# A nanobody against a DUF5615 protein, variant by variant

The surface this nanobody covers has two parts. One is a helix with hydrophobic side chains and an acidic end, and the other is a strand preceded by more acidic residues. Both belong to a DUF5615 domain-containing protein from Chloroflexota.

Target sequence: MKEEDNKTPPKLLLDEHIWLYLAKLLREQGFDVTHVNEVDLVATPDNKIMEYAISKKMAVVTFNIKDYIPLAIQYVEDGKEHYGVVVSKELSRGELQKRVIKLLKNVTAEELMNSVRYL

Starting nanobody: QVQLQESGGGLVQPGGSLRLSCAASGTISSILLMGWYRQAPGKERELVASISSRGKIYYAESVEGRFTISRDNVKNTLYLQMNSLKPEDTAMYYCRDHFGGSWGQGTQVTVSS

A model of the two together, with the target as the first chain:
């Protein structure tokens, strides 16, 4: 039981309501994490955020459960791929960091593809 | 956390039929979207069919008209009826709850003369 094929962590796109500095903190730890502010996508409709994430093979991390769960389901219902959507209620910065690190260390990009996960 | 168990795979000749089952074990919350995927040797897993809790169904173009997905809400079991099987349908088949990313262990379908 080795992790060689399971070691590809997902790439993450953090939506605008997530702590901006978290992306830099996670990149310093070697993970591929981008914040929508860093790519000029603040105040961008959710469907366009999803299109961008898909173009870069990223999972979206968001507190916007109500909008992103139906969007993620619709992609699969329409036979379209996405690279995952990770949802949560709002969390403190420390708890958010801990849970996103746990996700990055324990969930592969393949496991997240086409799925929705709660932090 | 949903645990999934596939069954019904096997060896079948071209033109034959198989019915795959996917039983969820353990405590189950509402499952909004389930599906069947397959993975042929050397290829990535691909979505074959899905069914939402509202009954919306998707089929991949390669299987449409030959495969039928269904769900028994009393038994909480997902089915895939596969008719007119072709050698290119040979793959490991997996059922999946799209929440939590849970995969079953898979069941092998081999279509060969």
């Amino acid at each position: 039981m080795k992790e060689e094929d399971n070691k590809t962590p997902p790439k993450l796109l953090l939506d605008e309501h997530i702590w901006l500095y978290l992306a830099k903190l996670l990149r310093e730890q070697g993970f591929d994490v981008t914040h929508v502010n860093e790519v000029d996508l603040v105040a961008t409709p959710d469907n366009k955020i999803m299109e961008y994430a898909i173009s870069k093979k990223m999972a979206v991390v968001t507190f916007n459960i109500k909008d992103y769960i139906p969007l993620a389901i619709q992609y699969v219902e329409d036979g379209k791929e996405h690279y995952g959507v990770v949802v949560s209620k709002e969390l403190s910065r420390g708890e958010l960091q801990k849970r996103v690190i746990k996700l990055l260390k324990n969930v592969t990009a393949e496991e997240l593809m086409n799925s929705v996960r709660y932090l | 956390q949903v645990q999934l168990q596939e069954s019904g795979g096997g060896l079948v000749q071209p033109g034959g039929s198989l019915r795959l089952s996917c039983a969820a074990s353990g405590t189950i919350s509402s499952i909004l979207l389930m599906g069947w995927y397959r993975q042929a040797p050397g290829k990535e897993r691909e979505l074959v069919a899905s069914i939402s809790s509202r009954g919306k169904i998707y089929y991949a173009e390669s299987v449409e008209g030959r495969f039928t997905i269904s769900r028994d809400n009393v038994k909480n079991t997902l089915y895939l009826q596969m008719n007119s099987l072709k050698p290119e349908d040979t793959a490991m088949y997996y059922c999946r709850d799209h929440f939590g990313g849970s995969w079953g262990q898979g069941t092998q379908v081999t279509v060969s003369s």

All structures and outcomes here come from computation, not measurement. Numbering is sequential along each chain, not by an antibody scheme.

The nanobody's CDR1 loop lies against target Ile73 and Val76, and CDR2 meets Glu77, Asp78 and Gly79. CDR3 reaches both the helix and the strand around Val116. Every replacement is made in the nanobody and compared with the current lead, initially the starting design.

## Ser52Asn/Arg54Tyr/His98Phe/Gly101Ser

Q: Is this variant a stronger binder, a weaker one, or unchanged?

A: Much weaker, by prediction, with no reliable placement on the target. In the lead, Ser52 hydrogen-bonds to target Glu77 and His98 rests on Val76 and Asn114, while Arg54 and Gly101 only graze the surface. Disturbing the first two may be costly, but the four effects cannot be separated.

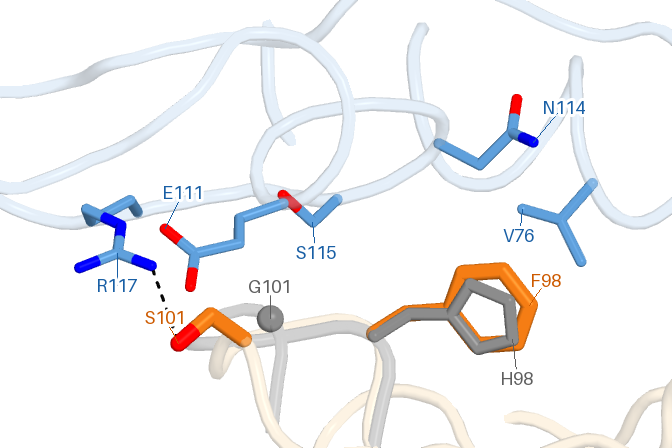
His98Phe and Gly101Ser near target Val76, Asn114 and Arg117, with old side chains gray, new ones orange and target residues blue. These views use one predicted model apiece and draw its polar contacts as dashes; the text goes by what most predictions agree on, which may be fewer bonds.

## Leu33Met/Ser50Asp/Tyr58His/Gly100Met

Q: Does this variant hold onto the target as well as before?

A: No, its predicted hold is far poorer, and its position is uncertain. The replacements alter Leu33's fit against target Ile73 and Val76 and shrink the ring lying on Asp78 and Gly79. Asp50 brings negative charge near Glu77, and Met100 may restrict a backbone that bonded to Val116 and Arg117.

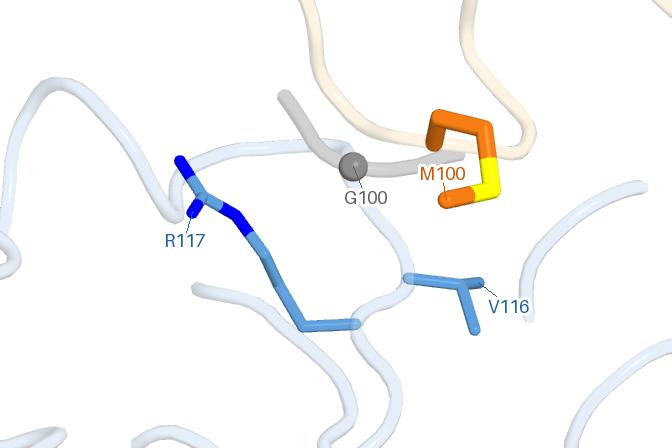
Gly100Met, overlaid on the lead's pose, beside target Val116 and Arg117.

## His98Phe

Q: What verdict does this replacement get?

A: Unfavourable; predicted binding goes down. Phenylalanine keeps histidine's contacts with target Val76 and Asn114 and its backbone hydrogen bond to Val116. Elsewhere, nanobody Arg45 loses its salt bridge to Glu110. The larger, nonpolar ring may shift the nanobody, though the local contacts do not explain the drop.

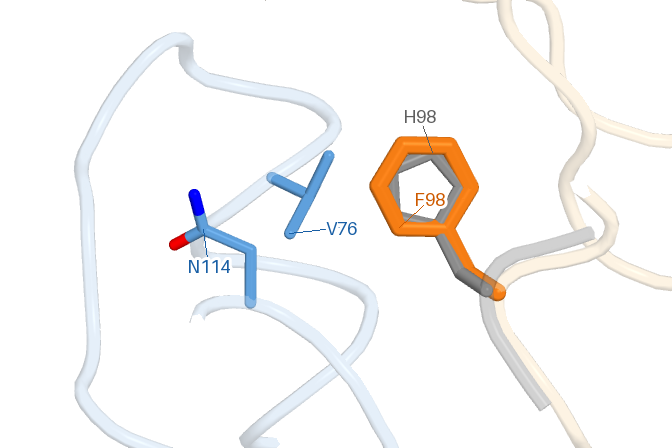
His98Phe with target Val76 and Asn114.

## Leu33Ser/Arg54Glu/Tyr58Asp/Gly101Asn

Q: What does this combination do to binding?

A: It sharply weakens predicted binding, leaving no dependable pose. Ser33 gives up the hydrophobic bulk that covered target Ile73 and Val76. Glu54 and Asp58 add negative charge near Glu77 and Asp78, making repulsion plausible. Asn101 replaces a glycine that had little contact.

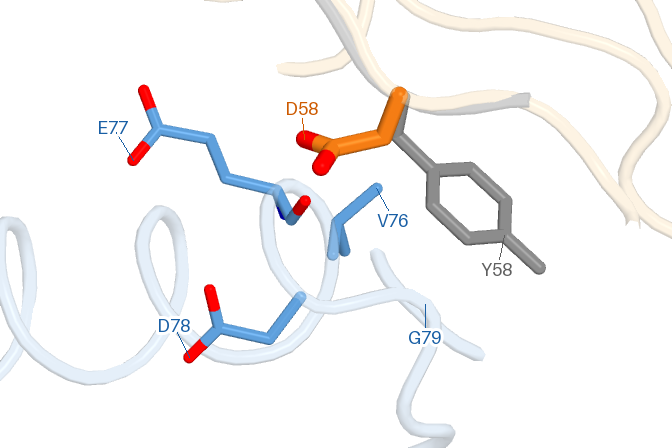
Tyr58Asp, overlaid on the lead's pose, facing target Val76 through Gly79.

## Ser52Asn/Gly101Asn

Q: Where does this variant stand relative to the current lead?

A: Far behind in the prediction, without a settled binding position. Ser52's small hydroxyl-bearing side chain fits against target Glu77. Asparagine can also donate hydrogen bonds, but may be too long here. An effect from replacing flexible Gly101 is also possible.

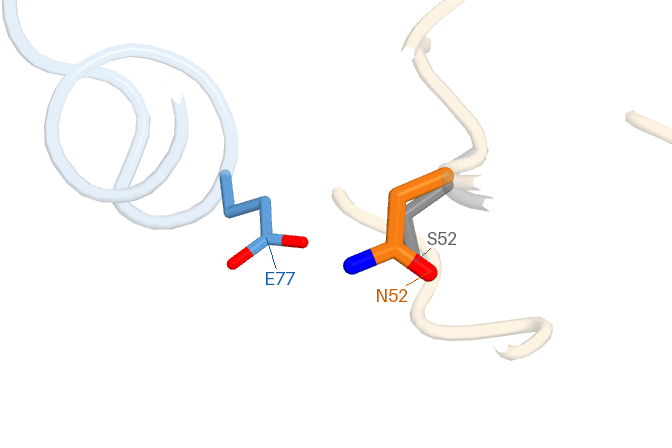
Ser52Asn, overlaid on the lead's pose, next to target Glu77.

## Leu33Tyr

Q: Stronger, weaker, or no change?

A: A weaker binder, as modelled. Tyrosine still covers target Ile73 and Val76 and adds a hydrogen bond to the Ala72 backbone. However, nanobody Leu32 loses contact with Ile73, and His98 with Val76. The bigger ring seems to gain its bond at the expense of its neighbours.

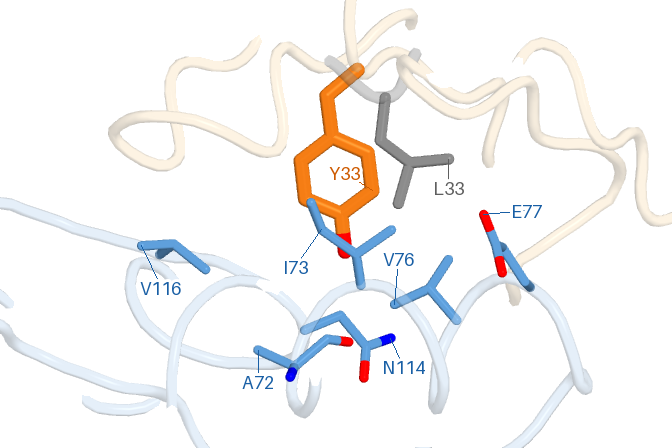
Leu33Tyr among target Ala72, Ile73 and Val76.

## Ser50Thr/Ser52Thr

Q: Does this pair keep the nanobody's grip?

A: No, the predicted grip is much worse, and no convincing pose emerges. Ser50 sat just within reach of target Val76 and Glu77, and Ser52 bonded to Glu77. Threonine keeps the hydroxyl but adds a methyl branch, so space may be tight at one or both positions.

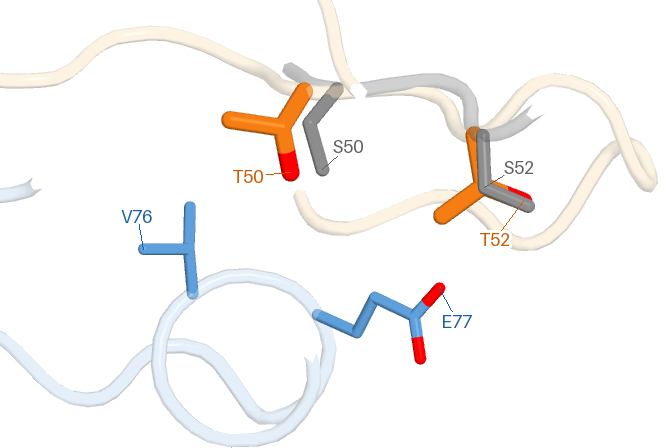
Ser50Thr and Ser52Thr beside target Val76 and Glu77.

## Arg54Ser/Gly101Tyr

Q: What is the verdict on these two replacements?

A: Favourable; predicted binding goes up, and this becomes the current lead. Tyr101 rests against target Arg117, which glycine only brushed, while Ser54 is as marginal to Glu77 as arginine was. Nanobody Tyr58 gains contact with Glu77, although Gly100 loses its backbone bond to Val116. The added packing may outweigh that loss, but neither replacement is tested alone.

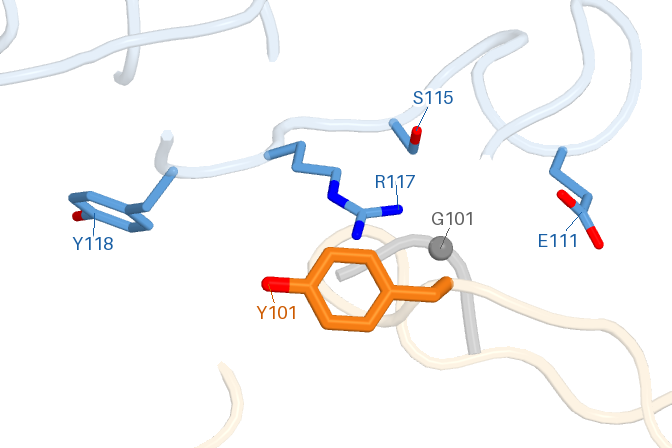
Gly101Tyr near target Glu111, Ser115, Arg117 and Tyr118.

## Lys56Arg/Arg96Lys/Gly100Arg/Tyr101Ala

Q: How does this set affect binding?

A: It strengthens predicted binding, and all four replacements carry forward. Arg56 keeps lysine's salt bridges to target Glu77 and Asp78. Lys96 hydrogen-bonds to Ser115, where arginine bonded to the backbone of Glu111 and Met113. Ala101 sits against Glu111 instead of Arg117, and Arg100 lightly touches Ser115 and Val116. The credit belongs to the set, which evidently does not need a ring at position 101.

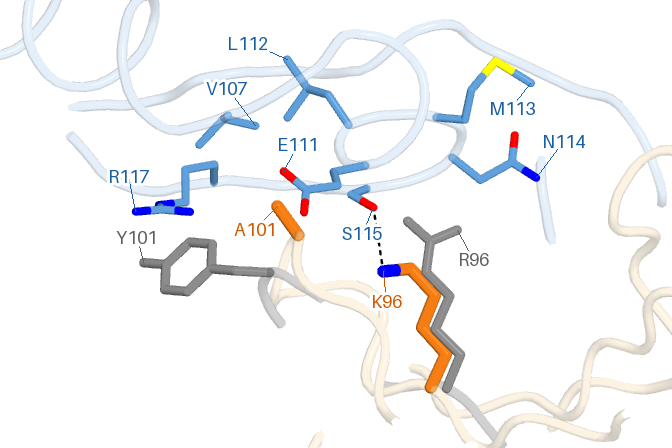
Arg96Lys and Tyr101Ala with target Glu111, Met113, Ser115 and Arg117.

## Leu33Lys/His98Trp/Phe99Met/Ala101Arg

Q: How does this variant compare with the current lead?

A: It trails far behind in predicted binding and cannot be placed reliably. Lys33 brings charge to target Ile73 and Val76, and Met99 removes the ring that contacted Ile69, Ile73 and Val116. Trp98 and Arg101 both add bulk. Disruption of the hydrophobic centre is a likely contributor.

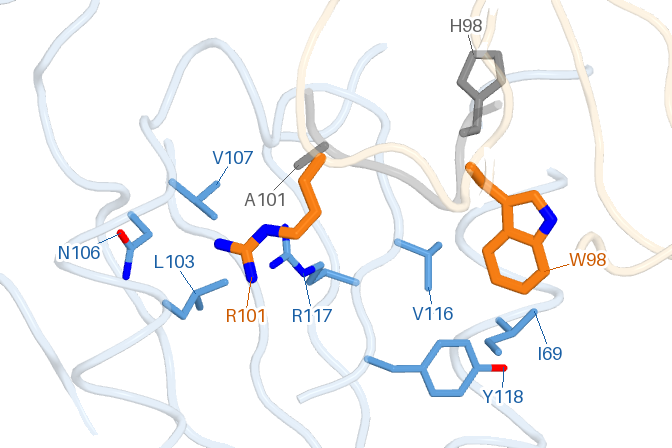
His98Trp and Ala101Arg, overlaid on the lead's pose, with target Ile69, Val107, Val116 and Arg117.

## Ser50Trp/Arg56Lys/Tyr58Leu/His98Val

Q: Which bin fits here: stronger, weaker, or unchanged?

A: Far weaker, according to the prediction, with the pose unresolved. Trp50 may crowd target Val76 and Glu77. Leu58 and Val98 remove rings that rested on the helix end and on Val76 and Asn114, respectively. Lys56 is a less likely culprit, since earlier leads carried it.

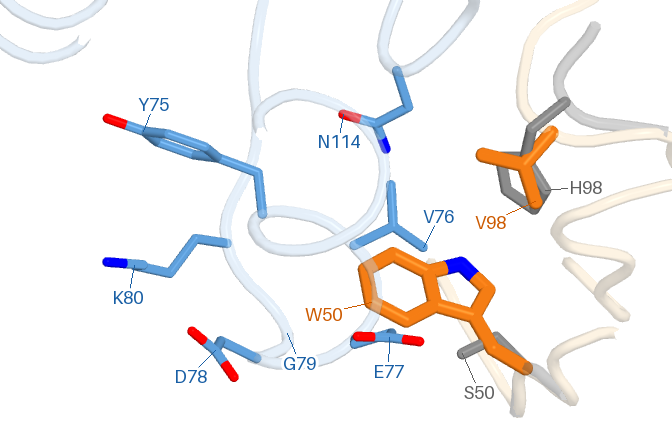
Ser50Trp and His98Val, overlaid on the lead's pose, near target Val76, Glu77 and Asn114.

## Leu33Val/Tyr58Asp/His98Val/Ala101Asp

Q: Does this variant hold on as well as the lead?

A: No, it is expected to hold far less well, and its placement is doubtful. The valines shorten two side chains that reached target Val76. The aspartates put negative charge where the lead contacts Glu77, Asp78 and Glu111. Lost packing and repulsion could both contribute.

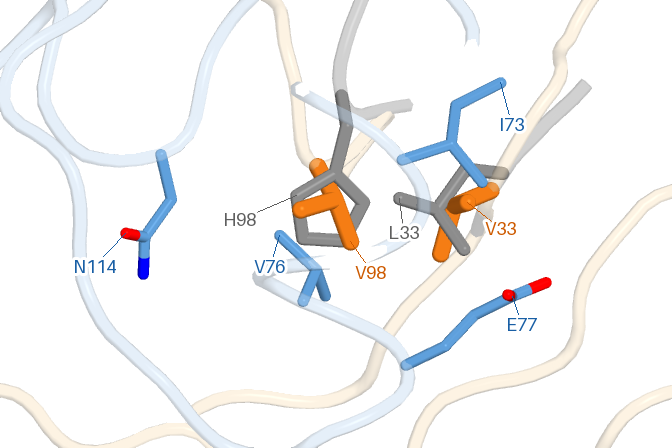
Leu33Val and His98Val, overlaid on the lead's pose, with target Ile73, Val76 and Asn114.

## Ser102Arg

Q: What verdict would you give this replacement?

A: Favourable; computed binding rises, making this the current lead. Like serine, arginine only skims target Glu111, so the contacts do not account for the gain. Longer-range attraction to Glu110 and Glu111 is one possibility.

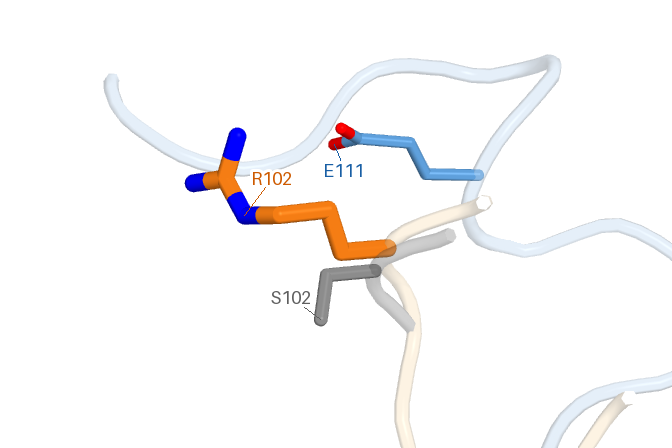
Ser102Arg near target Glu111.

## Arg56Lys/Tyr58Asn/His98Phe/Arg100Gly

Q: What do these replacements do to binding?

A: They greatly weaken predicted binding. Asn58 only brushes the target stretch from Glu77 to Gly79 that tyrosine covered. Lys56 keeps the Asp78 salt bridge but loses the one to Glu77. Phe98 retains histidine's contacts, though it was unfavourable alone, and Gly100 stays peripheral. Looser contact at the helix end probably explains part of the drop.

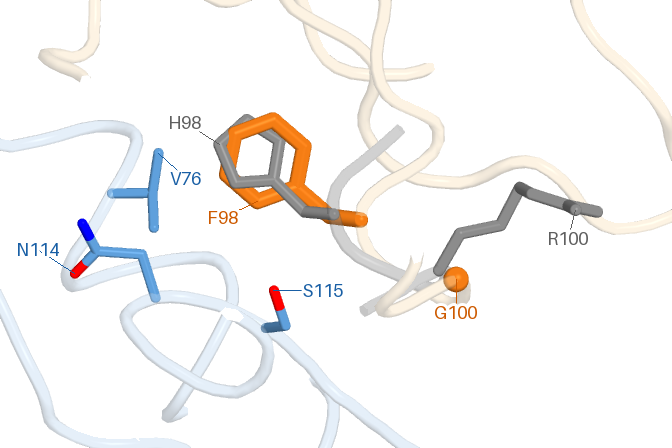
His98Phe and Arg100Gly beside target Val76, Asn114 and Ser115.

## Arg56Asn/Tyr58Leu/Phe99Ser/Arg102Met

Q: Is this variant ahead of, behind, or level with the current lead?

A: Far behind, as computed, with no trustworthy pose. Asn56 cannot form salt bridges to target Glu77 and Asp78, and Met102 removes a positive charge near Glu111. Leu58 and Ser99 discard two well-packed rings. Any of these losses could matter.

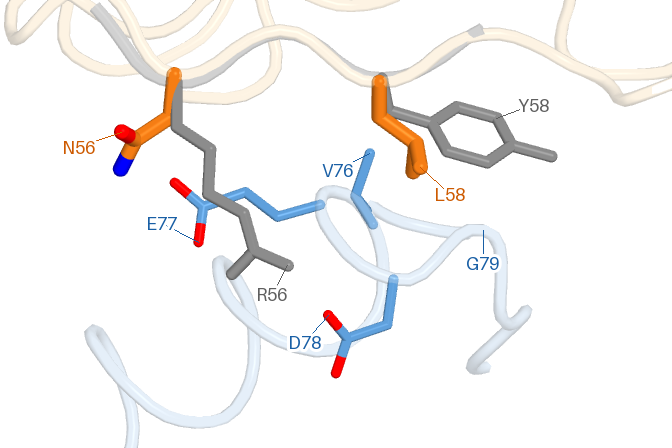
Arg56Asn and Tyr58Leu, overlaid on the lead's pose, facing target Glu77, Asp78 and Gly79.

## Ser50Arg

Q: Does this make a stronger binder, a weaker one, or neither?

A: A much weaker one in the model, which cannot place it with confidence. Serine hardly touched target Val76 and Glu77, and arginine's charge would seem to suit the glutamate. Lack of room is the likelier issue, consistent with the setbacks in variants carrying aspartate, threonine or tryptophan here.

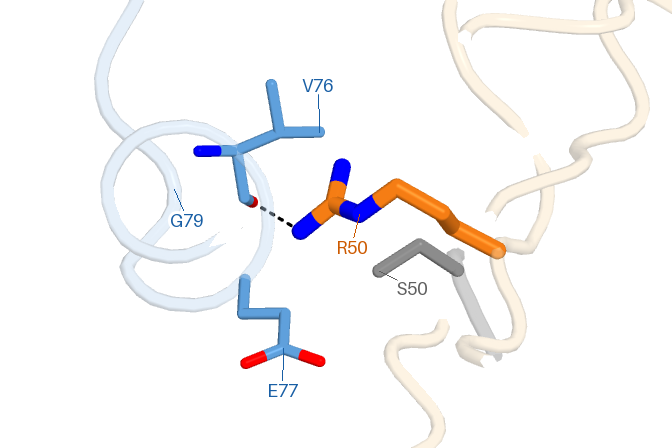
Ser50Arg near target Val76, Glu77 and Gly79.

## Phe99Tyr/Arg102Lys

Q: Does this pair preserve the hold on the target?

A: No, predicted binding falls steeply and the pose becomes uncertain. Lys102 keeps the positive charge near target Glu111, while Tyr99 adds a hydroxyl to the ring lying among Ile69, Ile73 and Val116. Burying that polar group is the more plausible problem, though it is not tested separately.

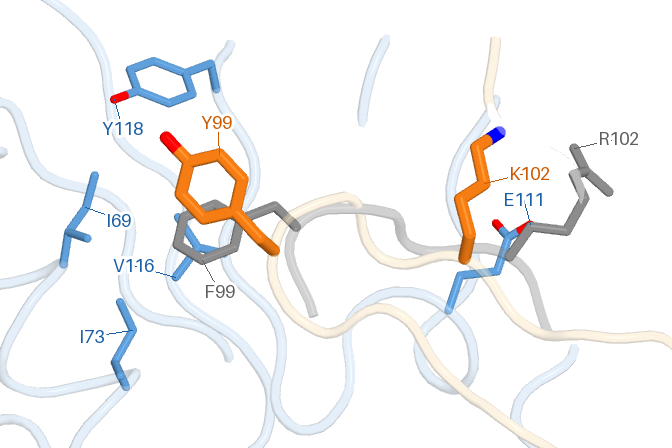
Phe99Tyr and Arg102Lys with target Ile69, Ile73, Glu111 and Val116.

## The best design and what the target wants

The best design carries Arg54Ser/Lys56Arg/Arg96Lys/Gly100Arg/Gly101Ala/Ser102Arg. It is predicted to bind far better than the start, with a confidently modelled interface.

Final nanobody: QVQLQESGGGLVQPGGSLRLSCAASGTISSILLMGWYRQAPGKERELVASISSSGRIYYAESVEGRFTISRDNVKNTLYLQMNSLKPEDTAMYYCKDHFRARWGQGTQVTVSS

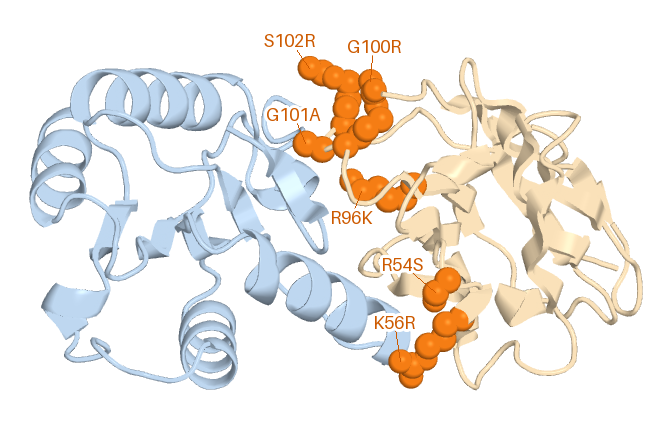
The whole final complex, with the target pale blue, the nanobody pale orange and side chains that differ from the start as orange spheres.

The predictions favor keeping a closely fitted centre. Nanobody Leu32, Leu33 and Phe99 cover the hydrophobic patch of target Ile69, Ile73, Val76 and Val116. His98 sits against Val76 and Asn114 and bonds to the Val116 backbone.

At the helix's acidic end, they favor small serines at nanobody positions 50 and 52, a positive side chain at 56 and tyrosine at 58. On the other side, framework Tyr37 bonds to target Asn114, Arg45 pairs with Glu110, and Trp103 rests on Glu110 and Glu111. Neighbouring CDR3 positions offer the most room for change, with Lys96, Arg100 and Ala101 favored as part of a set and Arg102 on its own.

The predictions argue against larger rings at nanobody positions 33 and 98 and against bulk at 50. More tentatively, since these changes only come in combinations, avoid replacing Ser52, Tyr58 or Phe99, or pointing acidic side chains at the target's acidic patches.